Minibinder design against PagC

The target is the virulence membrane protein PagC from Xenorhabdus.

Target sequence: MTMKKALLFTLVASGFLYGSLAHANSQTVAIGFAQSKVQDFKHINGVNLHYRYEWDYPISIISSFTYMKGSENATQGNMRNHFDLKYYALMAGPAYRINDYVSVYGLLGFAHTKAHLSGSGVSIQQGHRRVVSYKGDDNSTDFAYGAGVEVNPMPNFSVYAGYEGSAIKNHGTRLDINGFNIGVGYRF

Starting binder sequence: ETEKEMLKAMREQAKQFLKIVEKLLKEAEGSDGEHKGPQIAFLEQIKQALLAFIEAIEEDMEEDDN

Predicted starting complex, target first:
């Protein structure tokens, strides 16, 4: 046994003996697909990003960033309407490492939605055809929550699947948002 | 007011994540690991997604000037 190998074995054994002081820090960055159903609207789709920081302890912290979009066209008479919905969410919470392969997590945070209406049409004024255009915006911010599972098939690779929920509130009316995300990450 | 503060918080947290990703990129570029190329490519994708997220928030904040 060489002196370097004996020193390394001693350092590892000492770290194992003192456990909690052996710092094994890991960072996971992940990207995935997100899709949600907005009540009374079509689906919205986009991306989800995760950042997870682990120390030598079963409980860690995870942050989640979600951006989704959707659009819907409607024709009413001789008017064309185009609806755009944007959804932004920031959540964070604990992750619990059950074993080397499996973790579960719960998230709390906020979501912001922006609805944008645009349209055009043909109007007859004073016996002449005229093209008219219009735009409008509305915003909502509400509580967001999520939960999911992260799997490490190998120590440096992750796969996750999760749920994300929120709502849009407008004048005492609540429209629920429910969706999922699934992605892959690299654990450093 | 509250909505604007939440958008600012989202932007700031995304910027912190971006700084972390940029640090990880710098470390990956300086390594000799077998997974260097794929790690850099993956981290670049995360970086671009974060930049797009921040830009989208900033555009919405400008449009919502009350």
């Amino acid at each position: 046994m060489t002196m370097k190998k004996a020193l390394l074995f001693t350092l590892v054994a000492s770290g194992f003996l003192y456990g909690s002081l052996a710092h094994a820090n890991s960072q996971t960055v992940a990207i995935g697909f997100a899709q949600s159903k907005v009540q009374d609207f079509k689906h919205i789709n986009g991306v989800n990003l995760h950042y997870r920081y682990e120390w030598d302890y079963p409980i860690s912290i995870i942050s989640s960033f979600t951006y989704m979009k959707g659009s819907e066209n409607a024709t009413q008479g001789n008017m064309r309407n185009h609806f755009d919905l944007k959804y932004y969410a920031l959540m964070a919470g604990p992750a619990y490492r059950i074993n080397d392969y499996v973790s579960v997590y719960g998230l709390l945070g906020f979501a912001h939605t922006k609805a944008h209406l645009s349209g055009s049409g043909v109007s007859i004024q004073q016996g002449h055809r005229r093209v008219v255009s219009y735009k409008g915006d509305d915003n909502s911010t509400d509580f967001a929550y999520g939960a999911g599972v992260e799997v490490n098939p190998m120590p440096n690779f992750s796969v996750y699947a999760g749920y994300e929920g929120s709502a849009i509130k407008n004048h005492g009316t609540r429209l629920d948002i429910n969706g999922f995300n699934i992605g892959v990450g690299y654990r450093f | 007011e509250t909505e604007k503060e939440m958008l600012k918080a989202m932007r700031e947290q995304a910027k912190q994540f971006l700084k972390i990703v940029e640090k990880l990129l710098k470390e990956a570029e300086g390594s000799d690991g077998e997974h260097k190329g794929p790690q850099i490519a993956f981290l670049e994708q995360i970086k671009q997604a974060l930049l797009a997220f921040i830009e989208a928030i900033e555009e919405d904040m400008e449009e919502d000037d009350n």

Every structure and effect described here is a computational prediction, not a measurement.

The first variant makes Glu3Asn, Met10Gln and Leu50Met in the starting binder, and the expectation is that they weaken binding. Met10, on the binder's first helix, lies against target Tyr88, Ala89, Leu90, Phe110 and Ala111. Gln10 hydrogen-bonds to the Tyr88 backbone but keeps only Tyr88 and Phe110 as neighbors. Placing an amide on this hydrophobic patch probably outweighs the hydrogen bonds Asn3 gains to target Asn139 and Thr141. Met50 touches target Leu49, as the leucine does. The starting binder remains the working design.

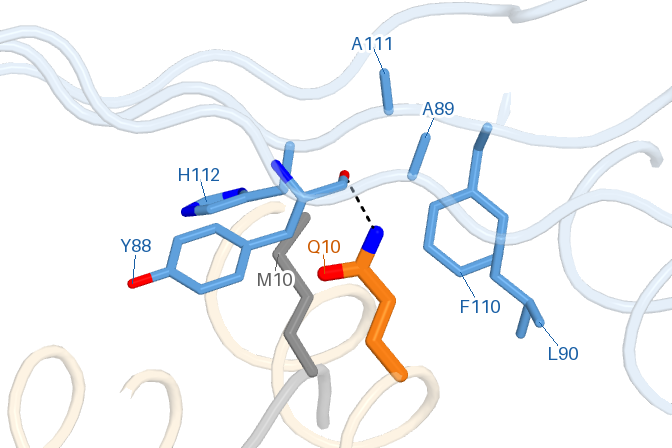
Met10Gln near target Tyr88, Leu90 and Phe110, with the old side chain gray, the new one orange and target residues blue. These views use one predicted model apiece and draw its polar contacts as dashes; some don't hold up in repeat predictions, and the text doesn't count them.

For His35Tyr, Gln39Glu, Phe53Ile and Glu63Asp, predicted affinity is about level. Loop residue 35 has little contact in either form. Glu39 trades a hydrogen bond to target Tyr186 for contact with Phe188, while Ile53 keeps target Phe65 and Tyr67 but loses Tyr88. Asp63 preserves the salt bridge to target Lys114. The working design is unchanged.

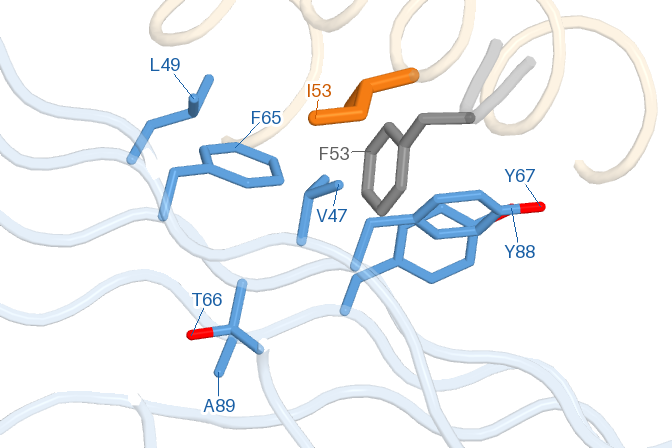
Phe53Ile beside target Phe65, Tyr67 and Tyr88.

The computed verdict on Met6Ala, Gln39Lys and Asp60Glu is improved binding. Ala6 still touches target Phe110, and Lys39 lies along target Tyr186 and Phe188 without the glutamine's hydrogen bond. Glu60 keeps the salt bridge to target Lys114 but gives up one to Lys86 and a hydrogen bond to Tyr88. These contacts do not explain the gain. All three mutations enter the working design.

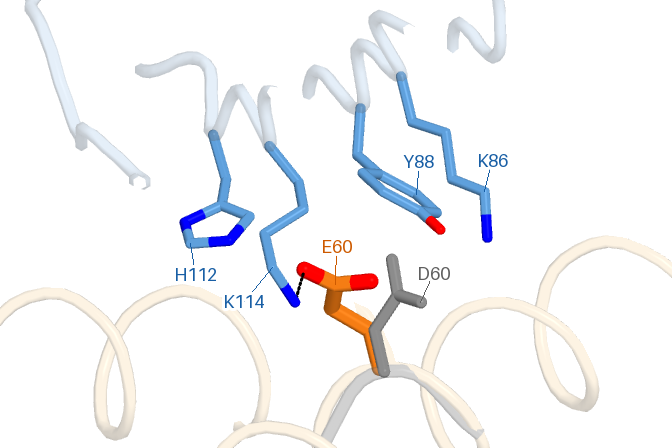
Asp60Glu near target Lys86, Tyr88 and Lys114, with the old binder laid onto the new pose.

The modelled outcome of Glu3Asn, Ala28Val, Leu50Ile and Ile57Val is a more stable complex. Where Glu3 only rests against target His112, Asn3 also hydrogen-bonds to Asn139 and Thr141. A short amide that both donates and accepts hydrogen bonds plausibly suits this polar patch, though its effect is not isolated. Val28 grazes target Phe188, Ile50 loosens contact with target Leu49, and Val57 stays on target Tyr88. Binder Glu60 also gains a hydrogen bond to target His112. This becomes the working design.

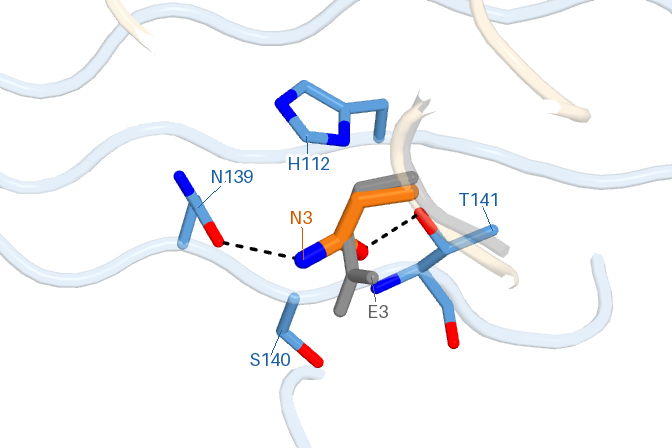
Glu3Asn beside target His112, Asn139 and Thr141.

With Ala6Ile, Leu7Phe, Leu43Val and Ile50Val, the binder is predicted to hold the target less tightly. Phe7 adds contact with target Tyr88, but Ile6 and binder Met10 both lose target Phe110, suggesting that the extra bulk disturbs the first helix's fit. The shorter Val43 no longer reaches target Phe188, and position 50 remains marginal. None of these mutations is kept.

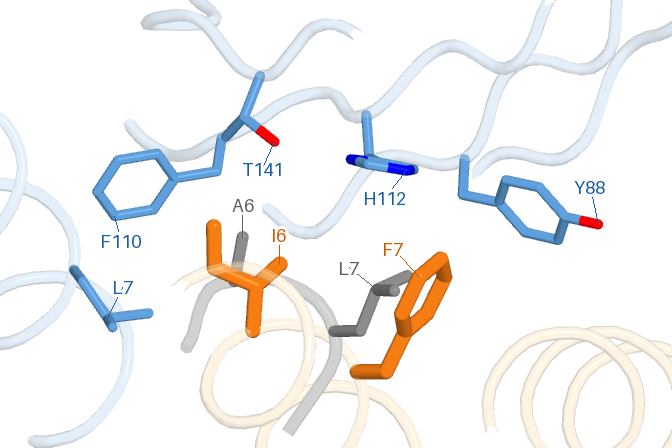
Ala6Ile and Leu7Phe near target Tyr88, Phe110, His112 and Thr141.

The binder is next modified through Leu7Ser, Met10Leu, Gln13Tyr and Ile20Phe, and its predicted affinity falls sharply. The original residues line the first helix, meeting target His112, the Tyr88 patch, Phe65 and Tyr51 in turn. The variant cannot be placed reliably on the target, so its contacts offer no explanation. The working design stands.

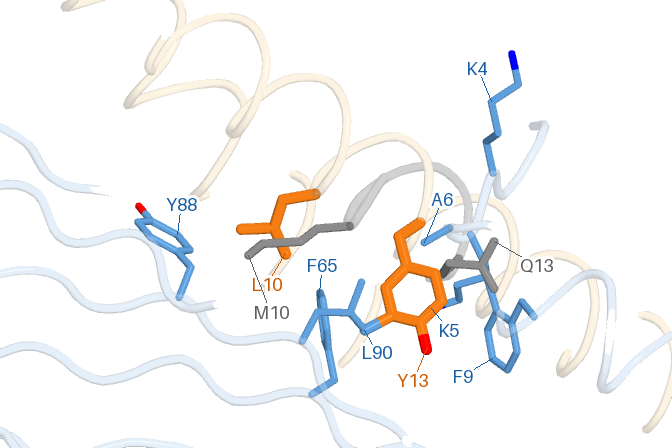
Gln13Tyr and Met10Leu with target Phe9, Phe65, Tyr88 and Leu90.

Ala6Val, Met10Leu and Val57Tyr are expected to weaken binding greatly. Val6 keeps the alanine's partners, but Leu10 holds only target Ala89 and Leu90, losing Tyr88, Phe110 and Ala111. Branched leucine may lack the reach and flexibility that let methionine span this patch. Tyr57 also loses the valine's contact with target Tyr88. The variant is dropped.

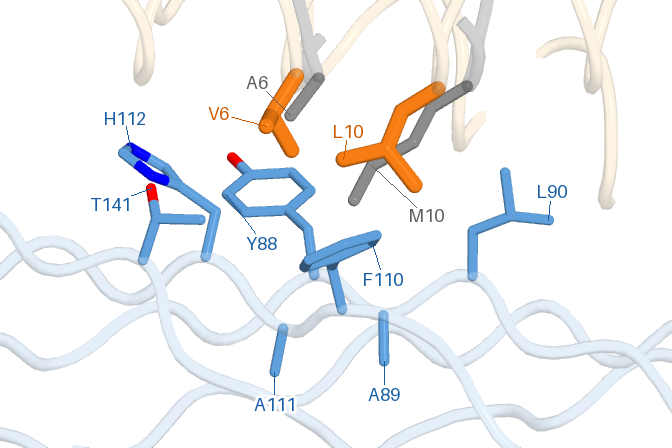
Met10Leu and Ala6Val near target Tyr88, Leu90, Phe110 and Thr141.

For Met10Gln, Ile50Met, Phe53Ile and Glu60Tyr, predicted affinity is far down, and no dependable bound arrangement emerges. The first two mutations appear in an earlier loss, whereas Phe53Ile appears in a neutral variant. Making position 10 polar while removing the acid that pairs with target Lys114 is a plausible cause. Nothing is carried forward.

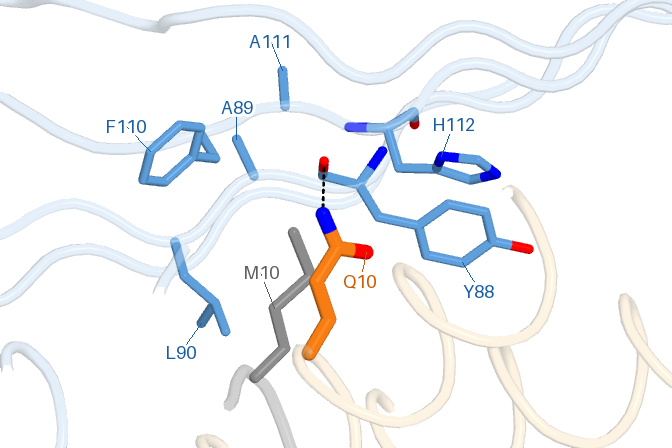
Met10Gln with target Tyr88, Ala89, Leu90 and Phe110.

The computed verdict on Ala6Tyr, Leu24Ile, Lys39Leu and Glu60Ile is greatly reduced binding. Tyr6 reaches out to target Met3 and Leu7, and both Ile24 and Leu39 touch target Phe188. Ile60, however, can form neither the salt bridge to target Lys114 nor the hydrogen bond to His112, and binder Met10 loses target Leu90. Added hydrophobic contact apparently fails to compensate, and the working design stays.

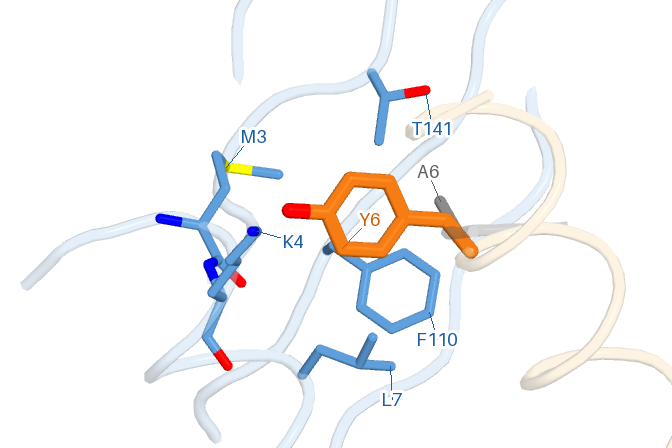
Ala6Tyr near target Met3, Leu7, Phe110 and Thr141.

The modelled outcome of Met10Thr, Leu43Tyr, Phe53Gln and Asp64Tyr is a far less stable complex. The binder sits differently, with Thr10 at target Tyr163, Tyr43 at target Ile59, Gln53 at target Leu108, and Tyr64 at target Arg174 and Asp176. Turning a hydrophobic anchor polar on each helix probably removes much of what holds the original placement. The variant is set aside.

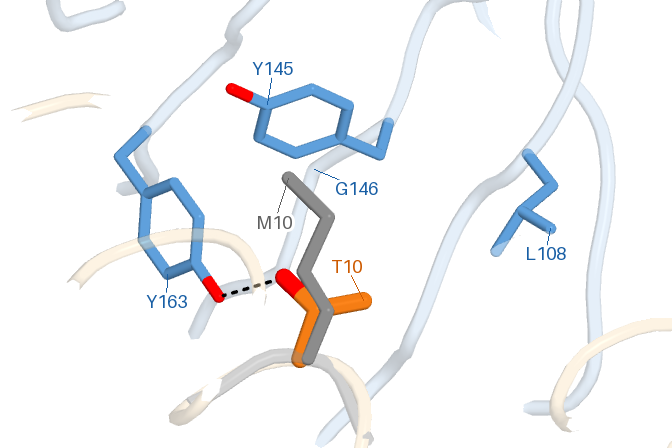
Met10Thr near target Leu108, Tyr145 and Tyr163, with the old binder laid onto the new pose.

With Phe42Tyr, Leu43Val and Val57Thr, the binder is predicted to bind much less tightly. Phe42 nestles among target Val29, Ile31, Gly185 and Tyr186. Tyr42 instead meets target Ile31 and Val47 and hydrogen-bonds to the Gly32 backbone, perhaps because its hydroxyl fits poorly in the original site. The binder shifts, with Val43 leaving target Phe188 and Thr57 moving from target Tyr88 to His112. The working design is retained.

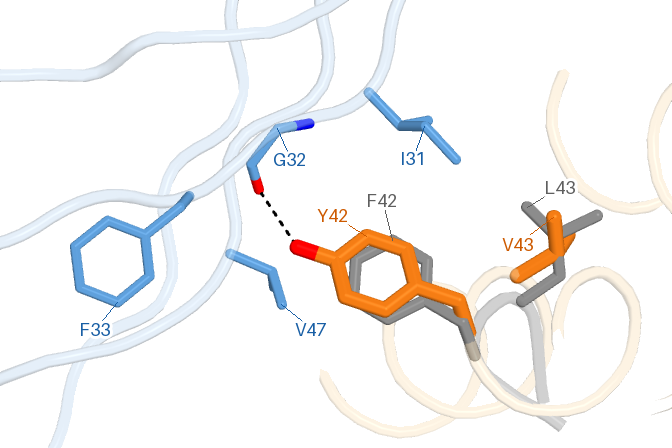
Phe42Tyr and Leu43Val near target Ile31, Gly32 and Val47, with the old binder laid onto the new pose.

When the binder is changed through Ala14Glu, Phe17Trp, Leu24Phe and Lys39Tyr, its computed affinity drops steeply. Its position on the target is uncertain, so any reason is tentative. Glu14 would put a charge against target Phe65, and Trp17 may be too large for the phenylalanine's place among target Val29, Leu49, Tyr51 and Phe65. These mutations are discarded.

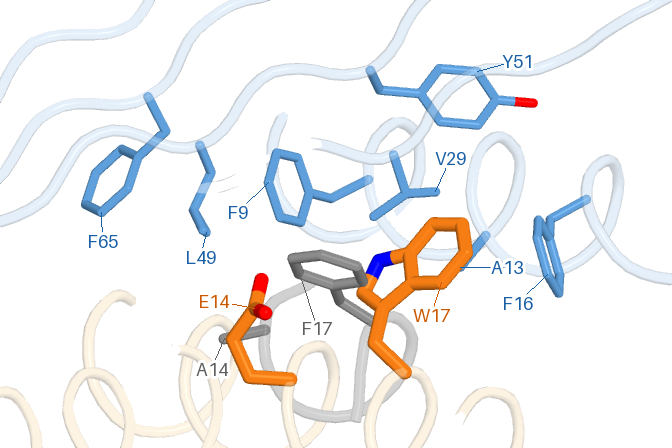
Phe17Trp and Ala14Glu with target Val29, Leu49, Tyr51 and Phe65.

The expectation for Gln13Leu, Ile46Pro and Glu60Gln is much weaker binding, again without a trustworthy structure of the complex. Proline lacks a backbone amide hydrogen and may distort the second helix where Ile46 meets target Ala30 and Ile31. Gln60 keeps the glutamate's size but lacks the charge that complements target Lys114. The working design does not change.

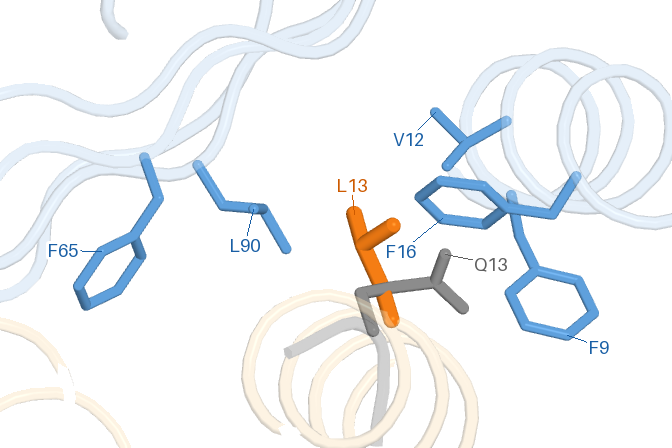
Gln13Leu with target Phe9, Phe16, Phe65 and Leu90.

For Ala6Gln, Phe42Val and Ile46Tyr, predicted affinity is sharply down. Gln6 adds a hydrogen bond to target Thr141, and Tyr46 spreads onto target Val29, Leu49 and His50. Yet Val42 keeps only target Tyr186, and binder Phe17 loses target Val29. A larger neighbor seems unable to replace the ring at position 42, and the variant is not adopted.

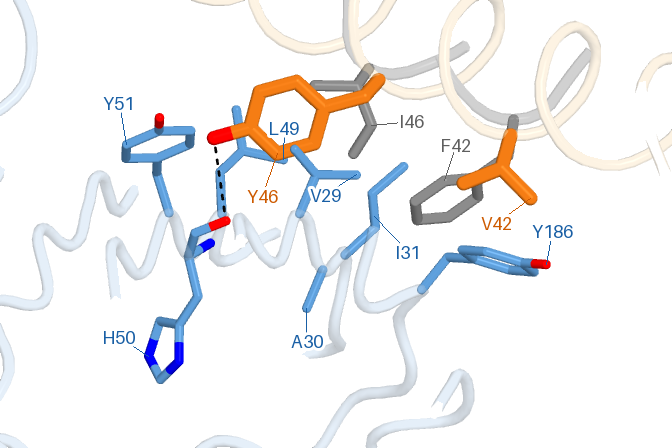
Ile46Tyr and Phe42Val near target Val29, Ile31, His50 and Tyr186.

The computed verdict on Glu1Met, Glu63Asp and Asp64Leu is improved binding. Glu1 has no lasting partner, whereas the new methionine touches the target's own Met1 and Phe110. Asp63 maintains the salt bridge to target Lys114, and Leu64 rests against target Asn139 in place of a hydrogen bond. Nonpolar contact at the binder's ends may account for the gain, though the contributions cannot be separated. All three join the working design.

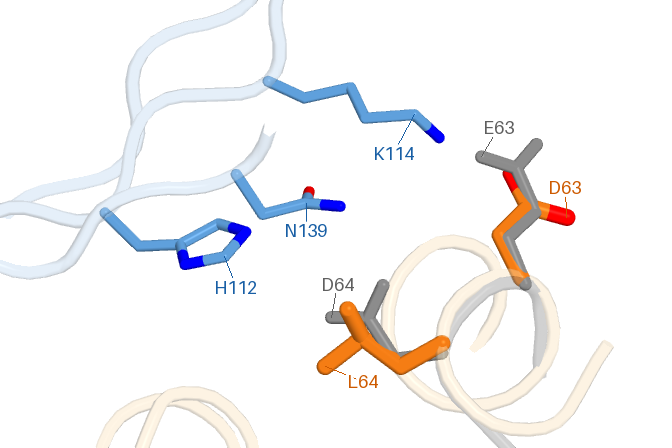
Asp64Leu and Glu63Asp beside target His112, Lys114 and Asn139.

The modelled outcome of Leu7Lys, Met10Trp and Leu64Asn is a strongly destabilized complex. Lys7 still meets target His112, while Asn64 only brushes target Asn139. Trp10 gains target Phe65 and a hydrogen bond to the Ala89 backbone but leaves Phe110 and Ala111. Its rigid ring probably cannot follow the surface as methionine does. The mutations are not kept.

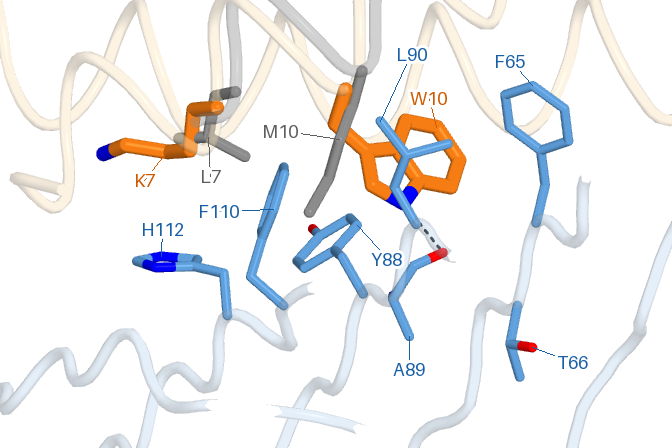
Met10Trp and Leu7Lys near target Phe65, Tyr88, Ala89 and His112.

With Leu24Ala, Phe42His and Glu60Lys, the binder is predicted to bind far less tightly, and its placement is unresolved. Ala24 would likely fall short of target Phe188, His42 would bring polarity to a hydrophobic site, and Lys60 would face the like charge of target Lys114. Any of these could contribute, and the working design stands.

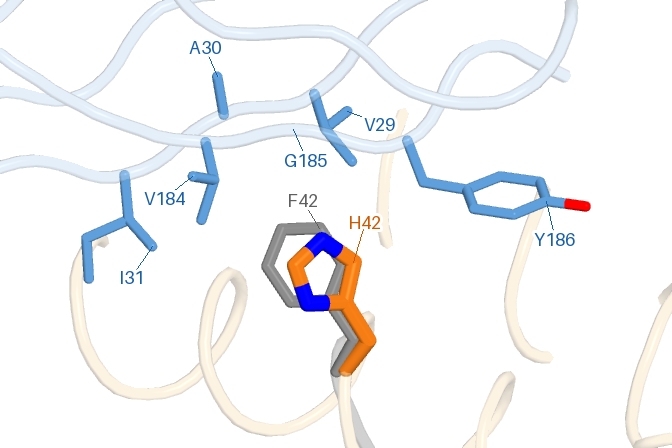
Phe42His near target Val29, Ile31 and Tyr186, with the variant laid onto the earlier design's pose.

The best design overall carries Glu1Met, Glu3Asn, Met6Ala, Ala28Val, Gln39Lys, Leu50Ile, Ile57Val, Asp60Glu, Glu63Asp and Asp64Leu. Its predicted binding is far better than the starting binder's, and its interface is modelled with confidence.

Final binder sequence: MTNKEALKAMREQAKQFLKIVEKLLKEVEGSDGEHKGPKIAFLEQIKQAILAFIEAVEEEMEDLDN

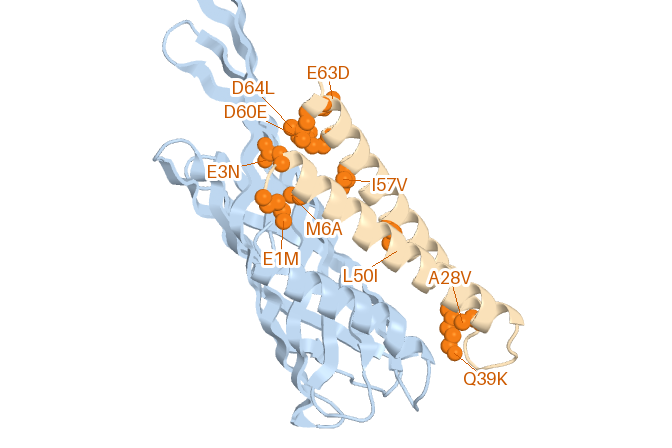
The final complex, with the target pale blue, the binder pale orange and side chains that differ from the start as orange spheres.

Against PagC, the predictions favor two helices that lay a mostly hydrophobic face across the target's strands. Binder Met10 spans the target patch around Tyr88, Leu90 and Phe110. Binder Phe17 covers target Val29, Tyr51 and Phe65, and binder Phe42 sits by target Ile31 and Tyr186. Supporting them are Leu24 and Leu43 on target Phe188, Ile46 on target Ala30 and Ile31, and Phe53 on target Phe65 and Tyr67, where isoleucine may also serve.

Around that core, the predictions favor acids at binder positions 60 and 63 facing target Lys114, an asparagine at 3 bonding to target Thr141, a small alanine at 6, and nonpolar residues at 1 and 64. They disfavor every tested variant that replaces Met10 or Phe42, removes the negative charge at 60, enlarges Ala6 or shortens Leu43, even when new contacts appear elsewhere. Because the mutations come in groups, these are recurring patterns rather than isolated effects, but they are the changes the predictions most consistently suggest avoiding.